Researcher: The target is the sulfurtransferase TusB, from an unclassified gammaproteobacterium; the sequence may be one domain of it. The binder is a nanobody of 113 residues, and both chains are numbered straight along the sequence.
Target sequence: MILHTINKPEKLLSCTELIEDSDLVLLMEDGVYLANDPIPGVVHALSTDVLARGFKILEKQKTKLIDYKEFVGLTCRADKICAWF
Starting nanobody: DVQLVESGGGLVQPGGSLRLSCAASESEYGYYSIAWYRQGPGEQRELVAVIPILGDAVYADSVKGRFTISRDNAKNMVYLLMSNLRPEDTAVYYCNRYRAEPWGQGTQVTVSS

Predicted starting complex, target first:
Amino acid sequence: MILHTINKPEKLLSCTELIEDSDLVLLMEDGVYLANDPIPGVVHALSTDVLARGFKILEKQKTKLIDYKEFVGLTCRADKICAWF
Amino acid sequence: DVQLVESGGGLVQPGGSLRLSCAASESEYGYYSIAWYRQGPGEQRELVAVIPILGDAVYADSVKGRFTISRDNAKNMVYLLMSNLRPEDTAVYYCNRYRAEPWGQGTQVTVSS
Repeated sequence: MILHTINKPEKLLSCTELIEDSDLVLLMEDGVYLANDPIPGVVHALSTDVLARGFKILEKQKTKLIDYKEFVGLTCRADKICAWF
Repeated sequence: DVQLVESGGGLVQPGGSLRLSCAASESEYGYYSIAWYRQGPGEQRELVAVIPILGDAVYADSVKGRFTISRDNAKNMVYLLMSNLRPEDTAVYYCNRYRAEPWGQGTQVTVSS
């Protein structure tokens, strides 16, 4: 199980096929602008980055808002971390 | 019930240009990445370009430097400016939310001398 961290939308959009449905995805910084797109994996967005940008995650989306503490929890559970900067 | 309607296709000579338009009828349009896809005769549909709400657009290698995707969120419009067209760009072009279904009818682009 891989945790993918995404800081910019174009990084994810260019390599979506490398993300498996069982992987964890964390959207952070400008990556949060993808939060309403159907991204593969189990998708999370860092709440502070969403709030800082005033971006709205639609209720019908499965993307889960998490804080920094929950982010640290994900890094501890993942077998491998892949950062897409 | 968001709908995206493609237009602007046609017949053009190699080296020519076309601008495709994609019109949406819903304000939710402003929450999604929008993509252009194409499907040539007997081929699989492929991603051509995708534009996020904010940030840089991403292009297939085959069109990079020749095609430009842009969006006008105030008008719910996405455009694909195609320059220096080649016969291999001949396809039906589709506009849709990134990775979403269903697909519209598309707009035919034919590049032929």
How does the starting design sit?

Modeller: All three CDRs take part. In CDR1, Tyr31 and Tyr32 lie against target Leu58, with target Lys56 and Asn36 alongside, and Ser33 hydrogen-bonds to target Asp37 through both its backbone and its side chain. In CDR2, Val50, Pro52 and Val58 cluster around target Leu13, Ile53 meets target Phe55, and Leu54 meets target Tyr33. Asp56 sits uneasily near target Glu10, since both are acidic. In CDR3, Tyr98 covers target Leu13 and hydrogen-bonds to target Thr16, while Arg99 reaches the backbone of target Pro38. Nobody has made or assayed any of these proteins: the structures are computed, and so is every statement about binding. A mutation joins the parent sequence only if it is predicted to improve it.

Researcher: The first round is Tyr31 to Glu. The tyrosine lies on target Lys56 and Leu58. How should the variant rank against the parent sequence in binding?

Modeller: Far below it, by prediction. The model finds no dependable placement for Glu31. Probably a small acidic chain can't replace the broad aromatic surface that covered Leu58, even with a lysine nearby.

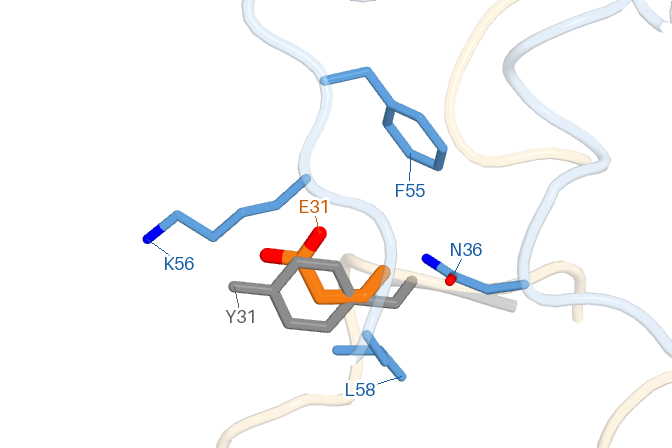
Tyr31 to Glu, with target residues Asn36, Phe55, Lys56 and Leu58 in blue, the old side chain in gray and the new one in orange. Each close-up shows one of several predicted models, with close polar atoms joined by dashes; the text counts only contacts that most of the models share.

Researcher: Next, Asp56 to His with Val58 to Arg. Asp56 crowds target Glu10; Val58 touches target Glu10, Leu13 and Ser14. True or false: the pair costs the binder some of its binding?

Modeller: True, and the predicted loss is large. Neither new side chain settles into a trustworthy position. One likely factor is that Arg58 puts a long, charged chain where a compact greasy one met Leu13, but the pair can't be separated.

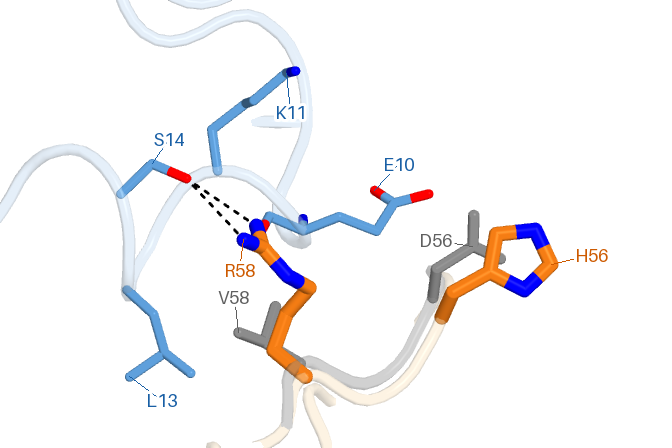
Asp56 to His and Val58 to Arg, near target residues Glu10, Lys11, Leu13 and Ser14.

Researcher: Glu28 to Arg with Asp56 to Tyr. Glu28 has no lasting contact in the parent sequence, and Asp56 still faces target Glu10. Would this count as affinity-maturing?

Modeller: No, it is predicted to erode affinity, by a plain margin. The new contacts are unresolved, so they don't explain the drop. Removing the acid beside Glu10 is evidently not enough in this combination.

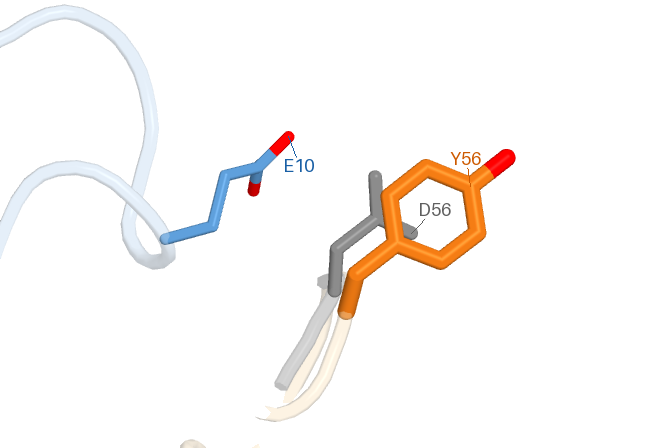
Asp56 to Tyr, beside target residue Glu10.

Researcher: Then Ser33 to Gly with Val58 to Leu. Ser33 holds target Asp37 by backbone and side chain; Val58 packs against target Glu10, Leu13 and Ser14. Where does the double mutant rank?

Modeller: Far below the parent sequence, as modelled. Neither replacement is placed reliably. Glycine has no side chain to offer Asp37, which may be part of the cost; what Leu58 contributes is unclear.

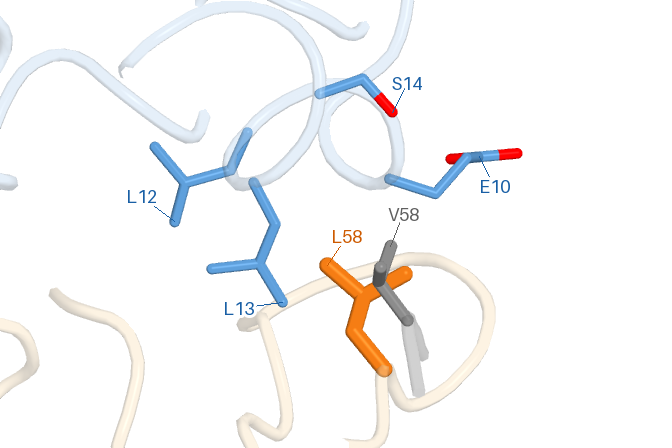
Val58 to Leu, with target residues Glu10, Leu12, Leu13 and Ser14.

Researcher: Leu54 to Trp with Arg99 to Ile. Leu54 touches target Tyr33. Arg99 lies along target Thr16, Pro38 and Pro40 and hydrogen-bonds to the backbone of Pro38. True or false: binding suffers?

Modeller: True, with a large predicted loss. The model can't fix either new residue in place. Isoleucine can't make arginine's side-chain hydrogen bond, a plausible contributor, though Trp54 may matter as well.

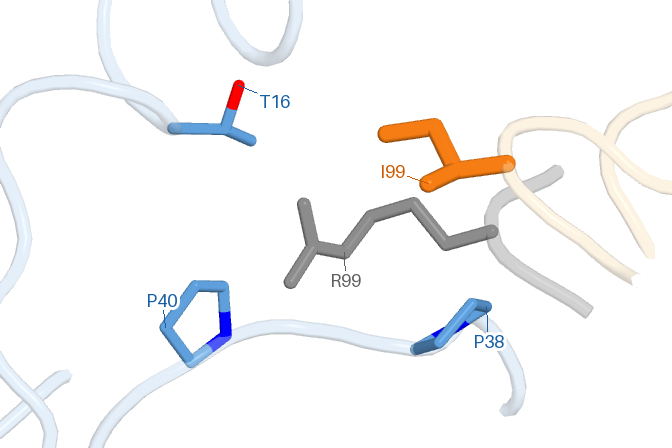
Arg99 to Ile, with target residues Thr16, Pro38 and Pro40.

Researcher: Val58 to Thr with Tyr98 to His. Val58 is on the Glu10 and Leu13 patch of the target, and Tyr98 packs on target Leu13 and hydrogen-bonds to Thr16. Does this mature affinity?

Modeller: No, the prediction is a steep fall. Both new side chains are left without a clear pose. Both swaps put something more polar near Leu13, which may weaken a greasy contact, but the shares are unknown.

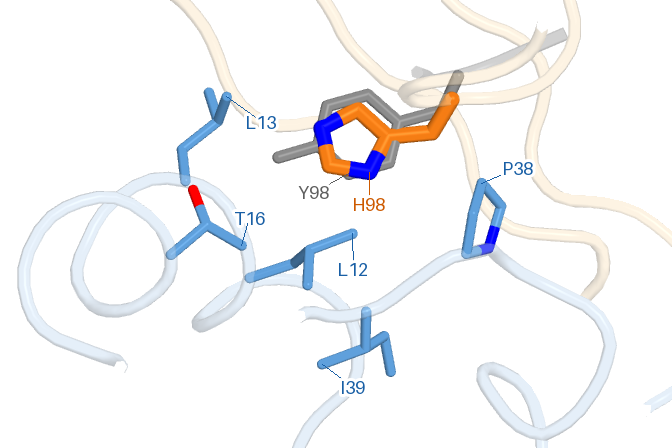
Tyr98 to His, near target residues Leu12, Leu13, Thr16, Pro38 and Ile39.

Researcher: Tyr32 to Asp with Val50 to Ile. Tyr32 packs on target Asn36 and Leu58, Val50 on target Leu13. How does it rank?

Modeller: Far below the parent sequence, on the computed ranking. No firm contacts emerge for either residue. Aspartate lacks the ring that covered Leu58, so that loss is a reasonable suspect; Ile50 can't be judged separately.

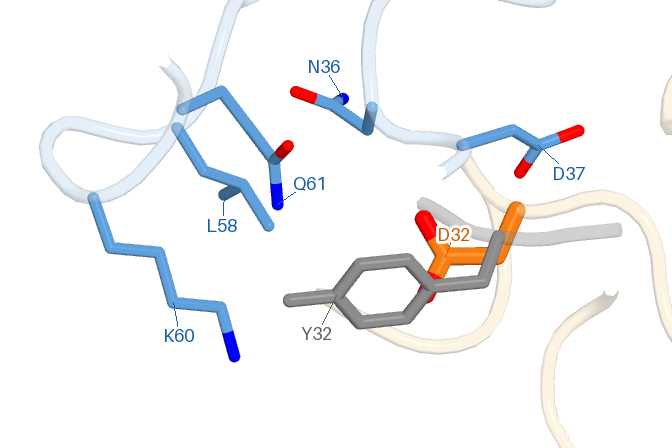
Tyr32 to Asp, with target residues Asn36, Asp37, Leu58, Lys60 and Gln61.

Researcher: Pro52 to Phe with Ile53 to Thr. Pro52 touches target Pro9 and Leu13; Ile53 touches target Phe55. True or false: this round costs binding?

Modeller: False; binding is predicted to improve, and both mutations enter the parent sequence. Phe52 now spans target Pro9, Glu10, Leu13 and Leu34, while Thr53 stays on Phe55. Tyr31 also gains a backbone hydrogen bond to target Asn36 and contact with Phe55. Val50, Asp56 and Val58 give up some packing. The larger aromatic surface of Phe52 is the likely benefit, though the two changes came together.

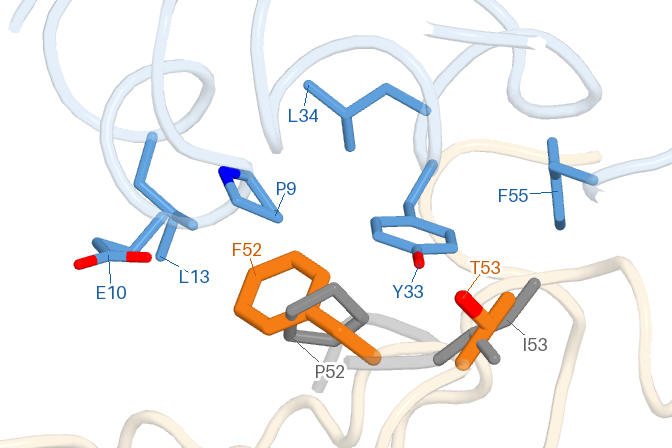
Pro52 to Phe and Ile53 to Thr, with target residues Pro9, Glu10, Leu13, Tyr33, Leu34 and Phe55.

Researcher: On that new parent sequence, Tyr32 to Trp with Arg99 to Ile. Tyr32 now hydrogen-bonds to target Lys60 besides packing on Asn36 and Leu58; Arg99 holds the backbone of target Pro38. Affinity-maturing?

Modeller: No, affinity is expected to drop. Trp32 keeps only Asn36, and Ile99 moves onto target Leu12 and Thr16. Between them the pair gives up two side-chain hydrogen bonds, a likely reason, with no way to apportion it.

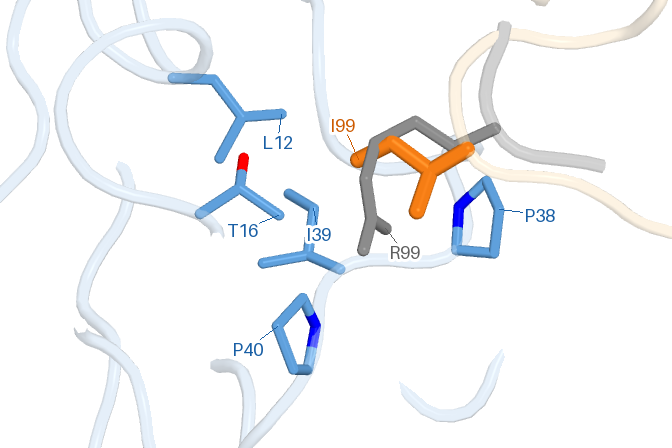
Arg99 to Ile, with target residues Leu12, Thr16, Pro38, Ile39 and Pro40.

Researcher: A single mutation now, Thr53 to Ala. The threonine packs on target Phe55. Where does it rank?

Modeller: Above the parent sequence, by prediction, so Ala53 is carried forward. It touches target Tyr33 as well as Phe55. Leu54 reaches target Asp30 and Val58 regains Glu10, while Tyr32 loses its bond to Lys60. A small nonpolar residue probably suits the space between two aromatic rings better than a hydroxyl does.

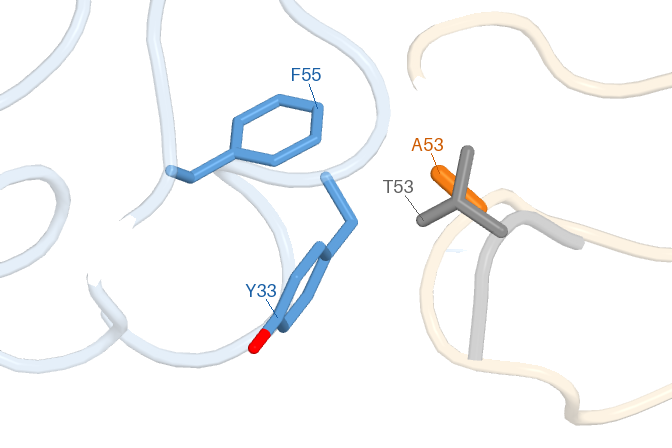
Thr53 to Ala, beside target residues Tyr33 and Phe55.

Researcher: Glu28 to Asp with Tyr32 to Phe. Glu28 now rests on target Leu58, and Tyr32 on Asn36 and Leu58. True or false: binding is lost?

Modeller: True, a plain loss is predicted. Yet both new residues keep the same listed contacts, so the contacts don't account for it.

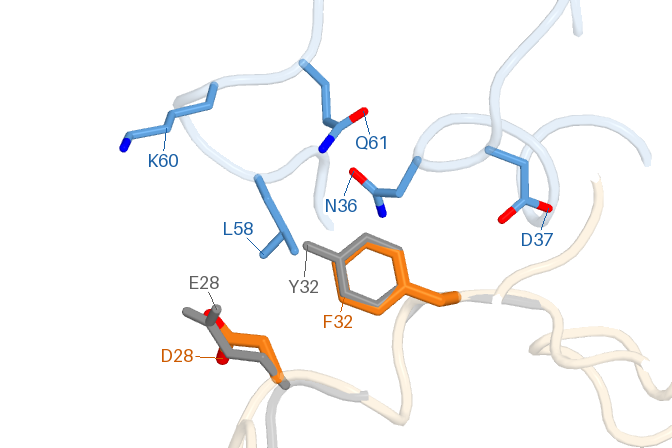
Tyr32 to Phe and Glu28 to Asp, with target residues Asn36, Asp37, Leu58, Lys60 and Gln61.

Researcher: Tyr31 to Phe with Tyr98 to His. Tyr31 packs on target Phe55, Lys56 and Leu58, with its backbone bonded to Asn36; Tyr98 packs on target Leu13. Does this mature affinity?

Modeller: No, the computed result is much weaker binding. Phe31 and His98 keep those contacts, and Arg99 even adds Thr16. A more polar ring against Leu13 might hurt, but the contact picture doesn't show why the fall is so large.

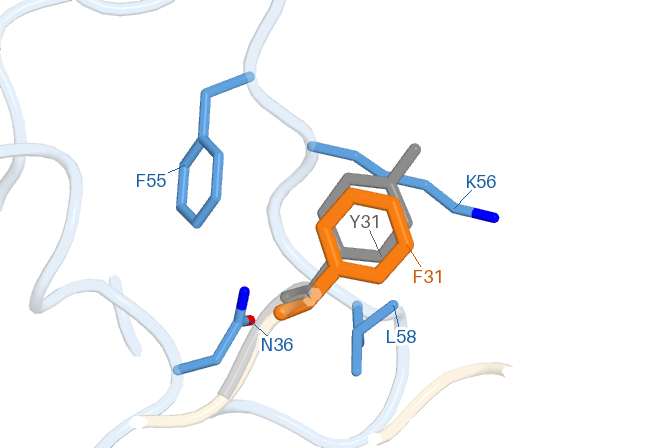
Tyr31 to Phe, near target residues Asn36, Phe55, Lys56 and Leu58.

Researcher: The same two positions, now Tyr31 to Arg with Tyr98 to Phe. The tyrosines' contacts are as before. How does this rank?

Modeller: Below the parent sequence in the predictions. Arg31 keeps the backbone bond but leaves target Phe55; Phe98 stays on Leu13, and Val58 loses Glu10. Placing a positive chain by target Lys56 is a plausible fault, though Phe98 isn't cleared.

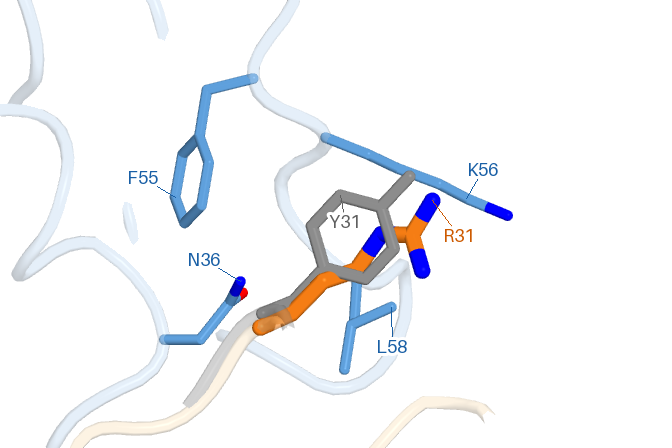
Tyr31 to Arg, with target residues Asn36, Phe55, Lys56 and Leu58.

Researcher: Ser33 to Tyr with Arg99 to Val. Ser33 holds target Asp37 twice, and Arg99 holds the backbone of target Pro38. True or false: this costs binding?

Modeller: True, and heavily, according to the model. Neither newcomer has a settled position. Valine can't form arginine's hydrogen bond, and tyrosine is far bulkier than serine; either could contribute.

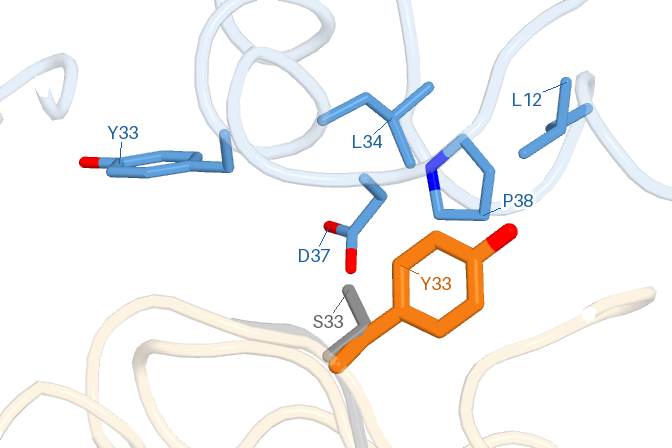
Ser33 to Tyr, with target residues Leu12, Tyr33, Leu34, Asp37 and Pro38.

Researcher: Tyr31 to Trp with Tyr98 to Ala. Again Tyr31 covers target Phe55, Lys56 and Leu58, and Tyr98 covers Leu13. Affinity-maturing?

Modeller: No, a severe loss is predicted. Trp31 reproduces the old contacts, but Ala98 leaves Leu13 and only grazes target Pro38. Arg99 also lets go of Pro38, and Leu54 of Asp30. The missing ring at 98 is the likelier cause, without proof from a single change.

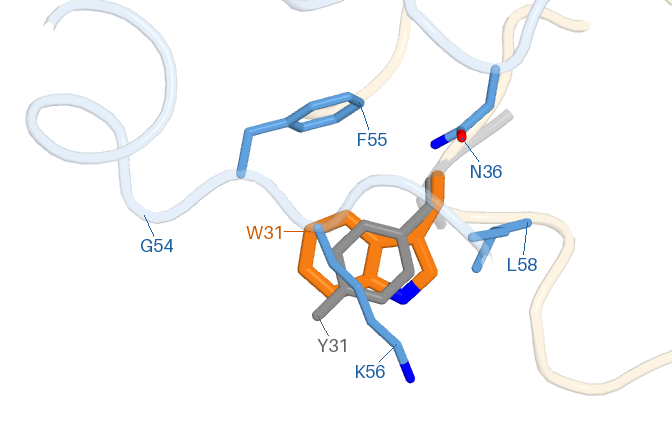
Tyr31 to Trp, with target residues Asn36, Gly54, Phe55, Lys56 and Leu58.

Researcher: Ser33 to Trp with Val50 to Gly. Ser33 bonds to target Asp37 through backbone and side chain; Val50 makes only slight contact with target Leu13. Its rank?

Modeller: Far below the parent sequence, as predicted. Trp33 packs on Leu13 and keeps the backbone bond to Asp37, but the side-chain bond is gone, and Gly50 touches nothing steadily. Glu28 gains a salt bridge to target Lys60 while Asp1 loses one. Losing serine's small polar group is a likely part of the cost.

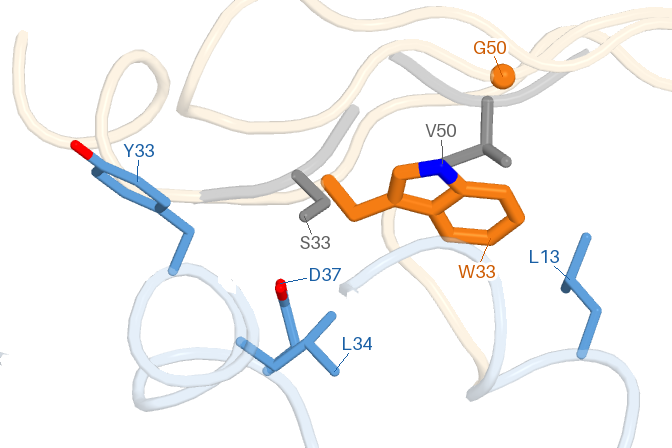
Ser33 to Trp and Val50 to Gly, with target residues Leu13, Tyr33, Leu34 and Asp37.

Researcher: Glu28 to Met with Arg99 to Leu. Glu28 rests on target Leu58, and Arg99 bonds to the backbone of target Pro38. True or false: binding drops?

Modeller: True, by a large predicted margin. Met28 has no steady partner. Leu99 packs on target Leu12, Thr16 and Pro38 but lacks the hydrogen bond, so extra greasy contact apparently doesn't compensate. Asp1 also loses its salt bridge to Lys60.

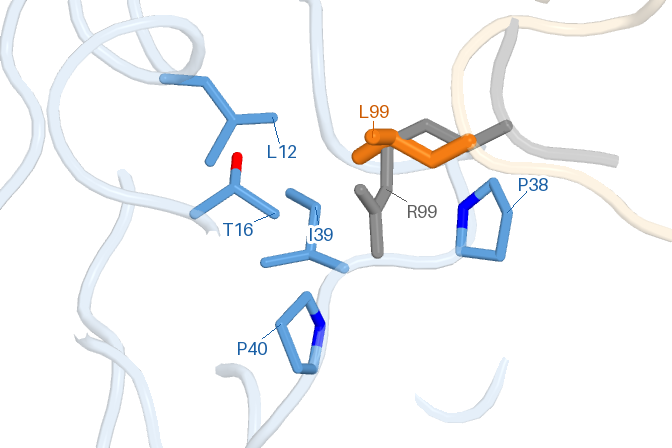
Arg99 to Leu, near target residues Leu12, Thr16, Pro38, Ile39 and Pro40.

Researcher: Leu54 to Gly with Asp56 to Arg. Leu54 packs on target Asp30 and Tyr33; Asp56 is still the acid beside target Glu10. Does this mature affinity?

Modeller: Yes, the prediction is a gain, and both mutations join the parent sequence. Gly54 barely meets Tyr33, but Arg56 packs on Glu10 and forms a salt bridge with it. Replacing repulsion with attraction is the probable reason, though Gly54 came along with it.

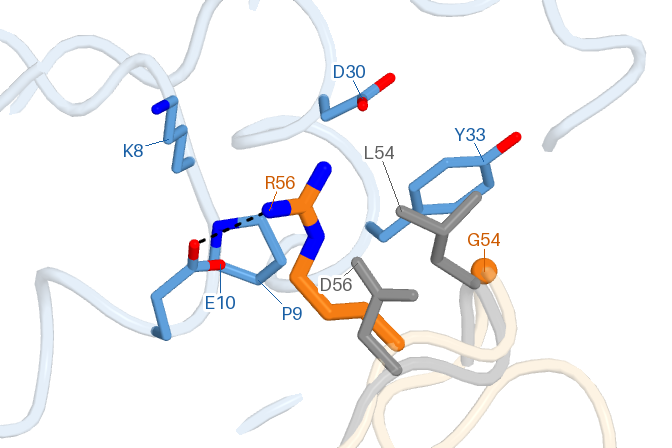
Leu54 to Gly and Asp56 to Arg, with target residues Lys8, Pro9, Glu10, Asp30 and Tyr33.

Researcher: Tyr98 to Glu, alone. The tyrosine packs on target Leu13. How does it rank?

Modeller: Below the parent sequence, by prediction. Glu98 leaves Leu13 and sits near target Asp37, acid facing acid, and Arg99 loses its bond to Pro38. Lost packing plus repulsion is a likely explanation.

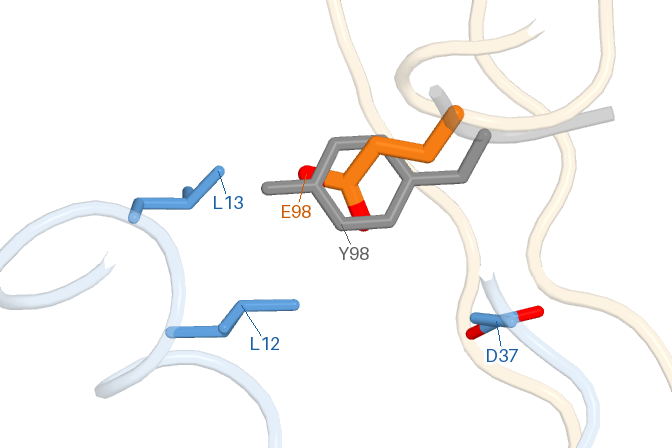
Tyr98 to Glu, with target residues Leu12, Leu13 and Asp37.

Researcher: Which design stands best overall?

Modeller: The parent sequence from the round that brought in Gly54 and Arg56. It differs from the start by Pro52 to Phe, Ile53 to Ala, Leu54 to Gly and Asp56 to Arg, and is predicted to bind far better.
Best design: DVQLVESGGGLVQPGGSLRLSCAASESEYGYYSIAWYRQGPGEQRELVAVIFAGGRAVYADSVKGRFTISRDNAKNMVYLLMSNLRPEDTAVYYCNRYRAEPWGQGTQVTVSS

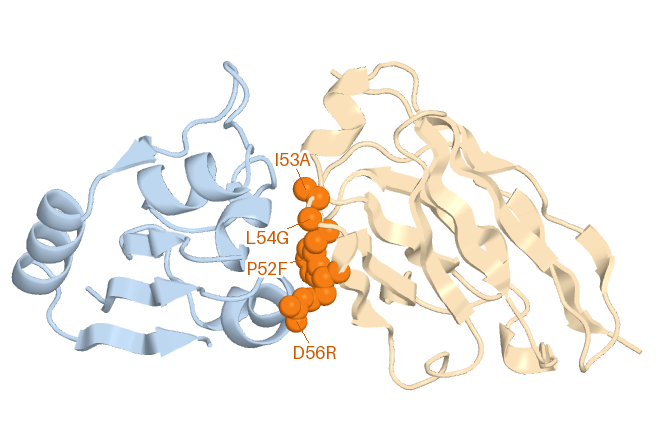
The whole complex, target in pale blue and binder in pale orange, with the side chains that differ from the start as orange spheres.

Researcher: So what does this target want from a binder?

Modeller: The predictions favor an aromatic residue at 52, over target Pro9, Glu10 and Leu34, and a small nonpolar one at 53, between Tyr33 and Phe55. At 56 they favor a positive charge facing Glu10; the gain arrived with Gly54, so glycine's own value is open.

They also favor keeping tyrosine at 31, 32 and 98. Glutamate fails alone at 31 and at 98; the other replacements there, and all those at 32, were tried only in pairs. Ser33 and Arg99 look worth keeping for their hydrogen bonds to Asp37 and the Pro38 backbone, and every pair that changed either is predicted to be worse. Val58 seems best left compact and greasy against Leu13, with the same caution about pairs.

What to avoid is an acid near Glu10 or Asp37, and trading Arg99's hydrogen bond for greasy bulk. Contacts alone are also an imperfect guide: some variants kept nearly all of theirs and still fell in the predictions.